Mutations in a minibinder against a beta/gamma crystallin domain protein

The target was a beta/gamma crystallin 'Greek key' domain-containing protein from Hyphomicrobiales, or possibly one domain of it: MIFMTNRRLFQAFLLAASALALSGSAQAQMLTGPEIKELFSGNTVAGIYVAGNFFSEFHSSDGRALGDNGYTLNVDACWNTDGDKACYHYGQPKDRRTYCFTVEKNGDSYSLRTSDTGRLNAVASIEKGNPRNHTDGGKRWSCDDLMSRRGAVPHMARLK

The starting design was a 90-residue minibinder: SMSDKLKARLIIAYDQAQIYYLMLRIYLAKGDKKGVTNLDKKTKKLEKQFKKTKKKVEKNIEKFPEEDQKKSRELIDLYNETLKKYKALR

Structure prediction before any mutation:
Amino acid sequence: MIFMTNRRLFQAFLLAASALALSGSAQAQMLTGPEIKELFSGNTVAGIYVAGNFFSEFHSSDGRALGDNGYTLNVDACWNTDGDKACYHYGQPKDRRTYCFTVEKNGDSYSLRTSDTGRLNAVASIEKGNPRNHTDGGKRWSCDDLMSRRGAVPHMARLK
Amino acid sequence: SMSDKLKARLIIAYDQAQIYYLMLRIYLAKGDKKGVTNLDKKTKKLEKQFKKTKKKVEKNIEKFPEEDQKKSRELIDLYNETLKKYKALR
């Protein structure tokens, strides 16, 4: 999952107001970090960005996001939760780009909003497991440094 | 203010229209006919509510600050464009 930039519309204020007004809707429900982790981990998040591109990413419990981010095949993508947000990390550790989203349930679908602005970024559904057979294409990468920031286990233990 | 309240309603309507359009594309890609049918019902309710909001905006728009007039017209256009795309797939 990556941040879809609309360079014309830095409209953070609009989406924040939308979230508050939707609190009266019987169907809208914001997910907590634990709920996001339970929903995403071991499953596929597949959807469409506001810009129109489809994406599909298997969320491995080892912290990798395998599949297609809507622009390219993932070769280094990591995911985790941070507070009540789903966060996606791309690139090498020195220059990683991180995109965080709130997750709101709308019926049997989920709205992903940019955590900074509240702007709608994508709508997705959850597929149990990895039904699209996403792989790393034999080019394995590690997300261990994002899974255990303060209580890091010995390096050899990270090879589980 | 009245202009802030009506602008917020336009933002909500446009936001919901975008969500429904994207959900429609997902349901169509999956072949989920029940999902499409339920979404059509929700979209009809949204259209009914938007019609009421649009009438209030049109009645009062000359009283809004100039920036709110521009934003309100923009939001109505964005909503209409989104619903047009939705209906083109139905």

The binder's first helix lay across strands and loops of the target. Binder Ile19, Leu22, Arg25 and Ile26 covered a hydrophobic patch formed by target Ile48, Val50, Leu120, Val123 and Ala124. Binder Asp15 formed a salt bridge with target Arg113, and binder Tyr27 a hydrogen bond with target Asp108.

All structures and binding effects described here were predicted by computation, and none was measured. Each variant was made from the template, meaning the best design up to that point.

1. Changing aspartate 15 to glycine and tyrosine 27 to methionine was predicted to hurt binding severely. The variant could not be placed reliably on the target. Glycine cannot form the salt bridge to target Arg113 and tends to destabilize helices, while methionine lacks tyrosine's hydroxyl for bonding to target Asp108. Either loss may have been responsible.

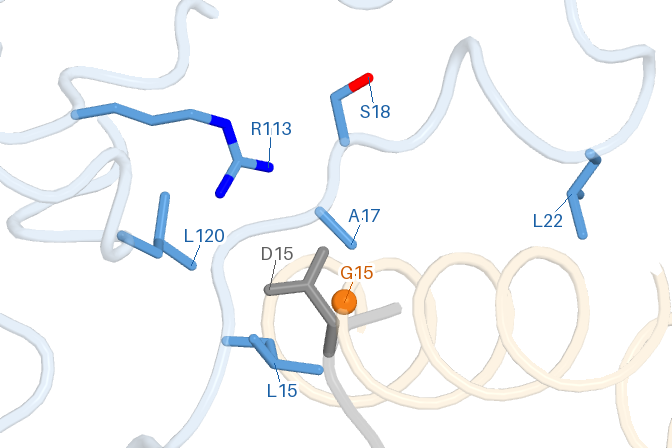
Aspartate 15 to glycine, with the old side chain in gray, the new residue in orange, and target Leu15, Ala17, Ser18, Leu22, Arg113 and Leu120 in blue. Each close-up shows one of several predicted models, with close polar atoms joined by dashes; the discussion ignores those that don't recur across predictions.

2. When isoleucine 12 went to alanine, aspartate 15 to glutamate and leucine 22 to valine, predicted binding fell sharply. No dependable complex emerged. Binder Ile12 had lacked a steady partner, whereas Leu22 had rested against target Ile48, Val50 and Val123. Valine is shorter and less suited to a helix, and glutamate may have misplaced the charge facing target Arg113, but these effects were not separated.

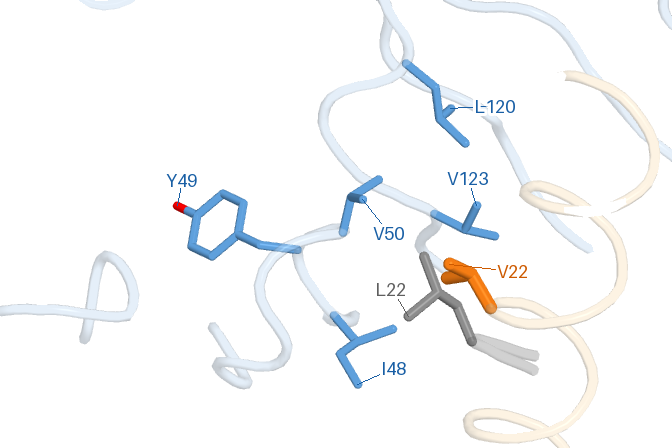
Leucine 22 to valine, with target Ile48, Tyr49, Val50, Leu120 and Val123.

3. Lysine 71 to glutamate was modelled as probably tighter than the template. Binder Lys71, in the third helix, had made no stable contact, and Glu71 only grazed target Gln11 as the binder shifted. So faint a contact did not explain the gain. The variant became the template.

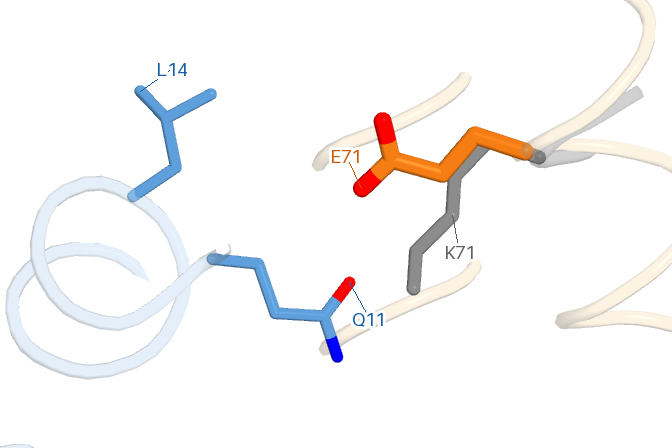
Lysine 71 to glutamate, with target Gln11 and Leu14.

4. Mutating isoleucine 26 to alanine and glutamate 71 to asparagine weakened computed binding. Binder Ile26 had nestled against target Gly47, Ile48, Val123 and Ala124, and alanine held none of these contacts. The binder moved, and its Asn71 met target Leu15. Lost hydrophobic burial was a plausible cause, although the lost charge may also have mattered.

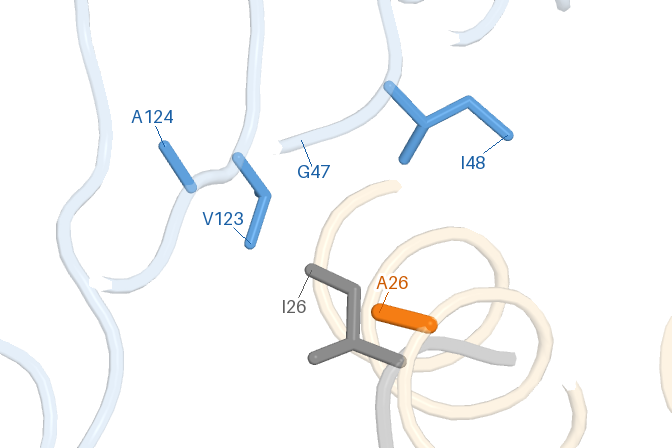
Isoleucine 26 to alanine, with target Gly47, Ile48, Val123 and Ala124.

5. With alanine 8 changed to glutamine and leucine 22 to glycine, predicted binding stayed about level. Binder Gly22 kept only light contact with target Ile48 and Val123, while in the shifted complex binder Gln8 reached the target's own Leu22. The new contact may have offset the loss, or the binder's leucine may have been less important than it looked. Neither mutation was kept.

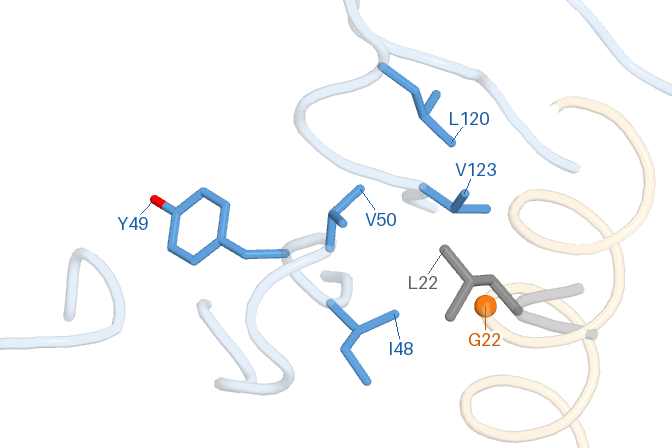
Leucine 22 to glycine, with target Ile48, Tyr49, Val50, Leu120 and Val123.

6. Isoleucine 11 to aspartate with arginine 25 to lysine was modelled as much looser than the template. The binder shifted, and its position 11 lost contact with target Leu15. Binder Lys25 still lay against target Ile48 but lacked arginine's hydrogen bond to the backbone of target Gly52. Both the missing bond and a charge at a formerly hydrophobic contact could have contributed.

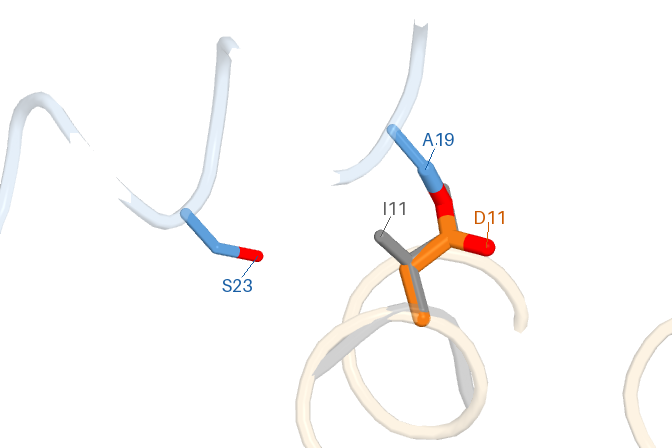
Isoleucine 11 to aspartate, with the template superimposed on the variant, near target Ala19 and Ser23.

7. Changing glutamine 16 to threonine and lysine 30 to histidine was predicted to impair binding greatly. Binder position 16 lost a marginal contact with target Asn106, and position 30 brushed target Arg132 instead of Ser125. These small differences did not account for so large an effect.

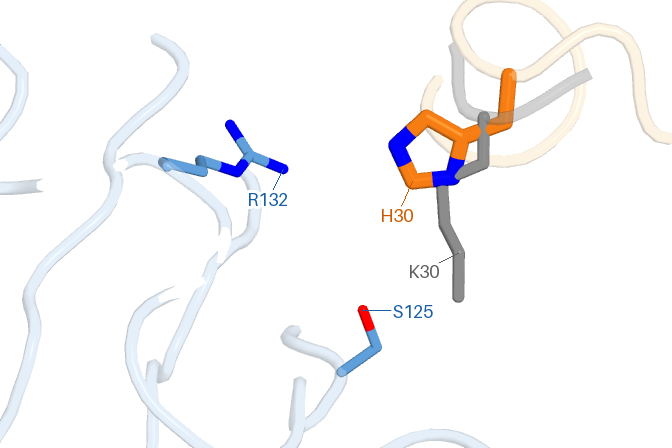
Lysine 30 to histidine, with target Ser125 and Arg132.

8. When glutamine 16 alone was mutated to lysine, computed binding went down. The light contact with target Asn106 again disappeared, and the binder moved. Glutamine thus seemed to matter more than its contacts suggested, for reasons they left unclear.

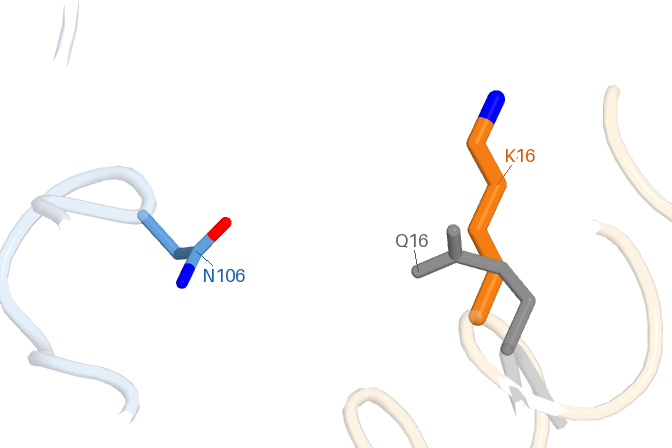
Glutamine 16 to lysine, with target Asn106.

9. The combination of leucine 22 to valine, methionine 23 to histidine and isoleucine 26 to valine was expected to bind far more loosely than the template. Its position on the target was uncertain. Binder Leu22 and Ile26 had covered the hydrophobic patch, and Met23 had leaned on target Ser109. Shortening both hydrophobic side chains may have left the patch poorly filled, though histidine could have shared the blame.

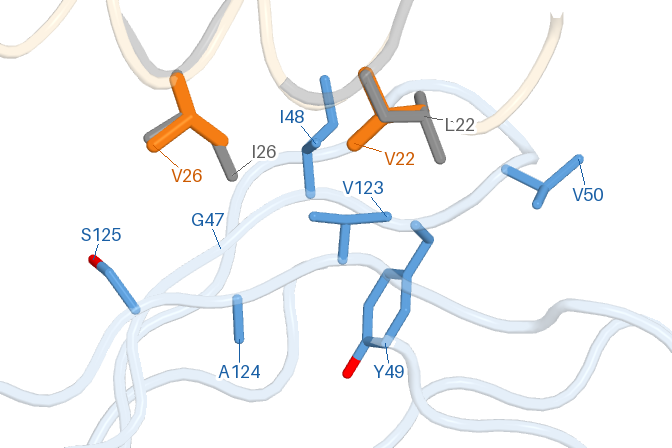
Leucine 22 to valine and isoleucine 26 to valine, overlaid on the template complex near target Ile48, Val50, Val123 and Ala124.

10. Mutating lysine 5 to glutamate and lysine 7 to isoleucine helped predicted binding. Neither lysine had engaged the target steadily, nor did Glu5, but binder Ile7 settled against Arg8 in a target helix. As the binder shifted, its Asp4 gained a salt bridge to that arginine, its Ile11 contacted the same residue, and its Ala8 met target Ala12. Removing positive charge probably eased the approach to the arginine. Both mutations were carried forward.

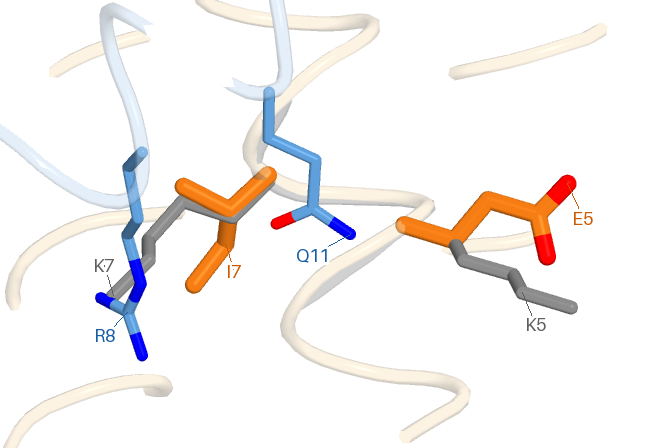
Lysine 7 to isoleucine and lysine 5 to glutamate, with the template superimposed on the variant, near target Arg8 and Gln11.

11. With aspartate 15 changed to glutamine, glutamine 18 to isoleucine and methionine 23 to tyrosine, computed binding dropped steeply. No trustworthy arrangement was found. Binder Gln18 had only skimmed target Val50 and Leu120, and Met23 had contacted target Ser109. Losing the salt bridge to target Arg113 was a likely cause, but the bulky tyrosine or the isoleucine could also have interfered.

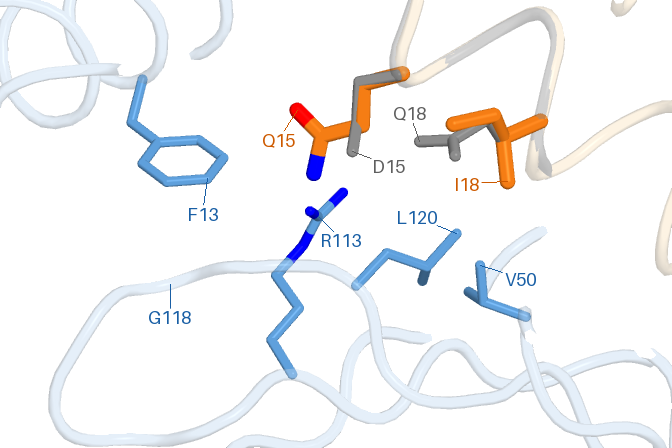
Aspartate 15 to glutamine and glutamine 18 to isoleucine, overlaid on the template complex near target Phe13, Val50, Arg113 and Leu120.

12. Alanine 8 to leucine was probably indistinguishable from the template in predicted binding. Leucine kept the contact with target Ala12 and added target Gln11. The position apparently had room for a larger side chain without rewarding it, and alanine was retained.

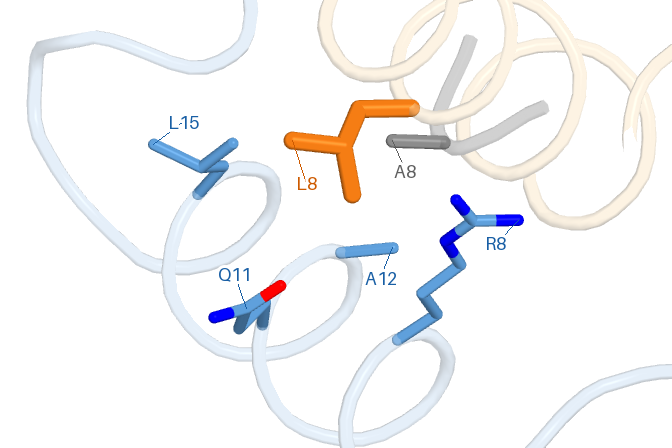
Alanine 8 to leucine, with target Arg8, Gln11, Ala12 and Leu15.

13. Changing arginine 9 to glutamate, tyrosine 14 to tryptophan and alanine 29 to leucine improved modelled binding. Binder Trp14 reached target Met4, where tyrosine had lacked a steady partner, and Leu29 pressed against target Phe54, which alanine had scarcely reached. Binder position 9 lost a faint contact with target Leu15. Added hydrophobic burial plausibly explained the gain, and all three mutations entered the template.

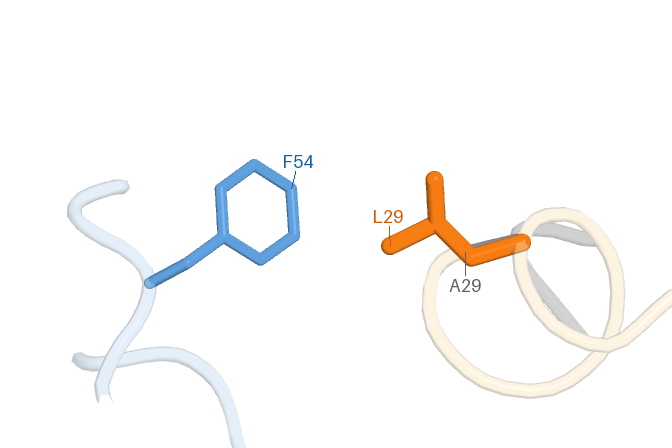
Alanine 29 to leucine, with target Phe54.

14. When aspartate 15 went to isoleucine, lysine 42 to glutamate and glutamate 71 to isoleucine, predicted binding fell heavily. The variant had no reliable placement. In the template, binder Asp15 contacted target Phe13 and Arg113, while Glu71 now lay against target Ile2 and paired with target Arg8. Removing both salt bridges probably mattered more than altering binder Lys42, which only grazed target Gln27.

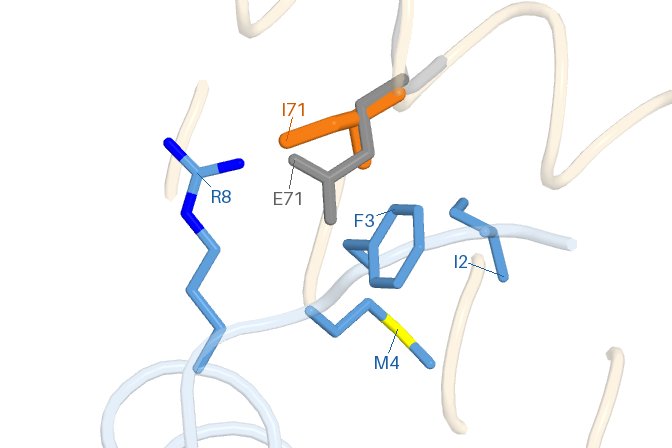
Glutamate 71 to isoleucine, overlaid on the template complex near target Ile2, Phe3, Met4 and Arg8.

15. A variant combining isoleucine 26 to phenylalanine, leucine 29 to phenylalanine and glutamate 71 to isoleucine was modelled as probably looser than the template. Binder position 26 exchanged target Ile48, Val123 and Ala124 for Ala46, Gly47 and Phe54. Binder Phe29 stayed on target Phe54, and Ile71 had no steady partner. The binder shifted, bringing its Leu22 onto target Leu120 but losing contacts with target Met4 and Ala12. Either aromatic bulk or the lost salt bridge could have displaced it.

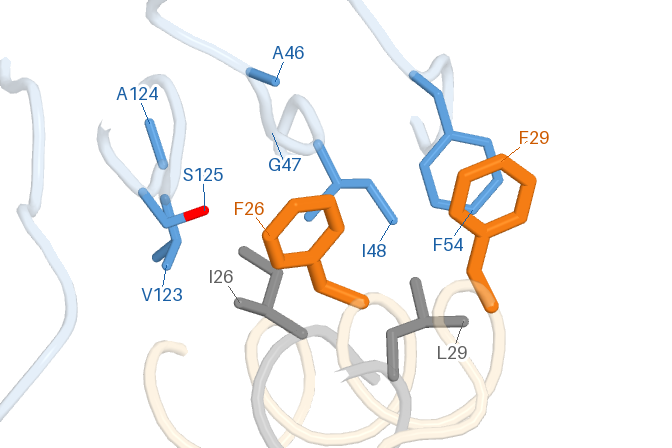
Isoleucine 26 to phenylalanine and leucine 29 to phenylalanine, with target Ala46, Gly47, Ile48, Phe54, Val123 and Ala124.

16. Returning glutamate 9 to arginine was predicted to be neutral for binding. Neither residue held a stable target contact, and the template kept glutamate. This suggested that the gain in variant 13 came from binder Trp14, Leu29 or both.

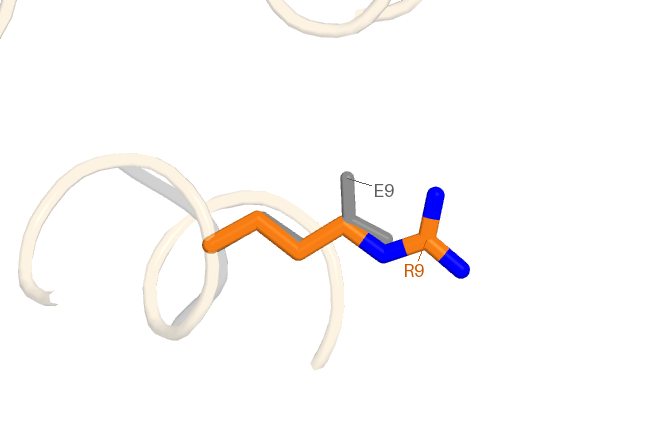
Glutamate 9 to arginine, with no target residue close enough to be drawn.

The best design was variant 13, predicted to bind far better than the start. It carried the new residues Glu5, Ile7, Glu9, Trp14, Leu29 and Glu71: SMSDELIAELIIAWDQAQIYYLMLRIYLLKGDKKGVTNLDKKTKKLEKQFKKTKKKVEKNIEKFPEEDQKESRELIDLYNETLKKYKALR

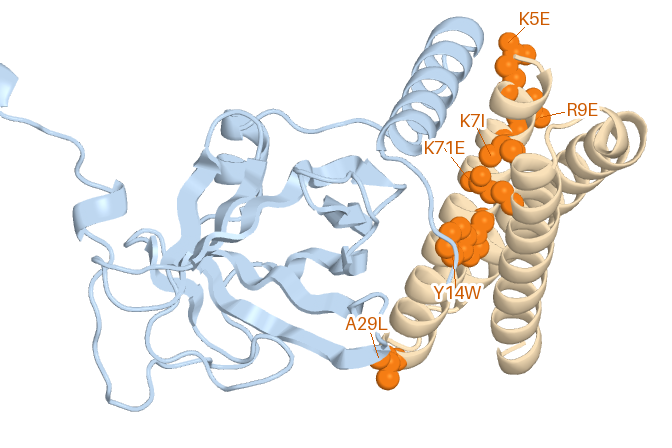
The final complex, with the target in pale blue, the binder in pale orange and the side chains that differ from the start as orange spheres.

The predictions favored a first helix that laid aliphatic side chains, namely Ile19, Leu22, Ile26 and Leu29, across the target's hydrophobic patch and Phe54, although Leu22 was dispensable in one pairing. Hydrophobic binder residues at 7, 11 and 14 extended the interface toward target Met4, Arg8 and Ala12. Acidic binder residues were favored opposite the target's arginines, Asp15 facing Arg113 and both Asp4 and Glu71 facing Arg8. The best design also kept Gln16, Met23, Arg25 and the hydrogen-bonding Tyr27, while positions 8 and 9 tolerated the changes tried.

The predictions disfavored replacing binder Asp15 or Gln16, shrinking or enlarging Ile26, placing an acid at position 11 and removing the acid at 71. Apart from Gln16, these cautions rested on variants with several mutations, so the contribution of each remained an inference.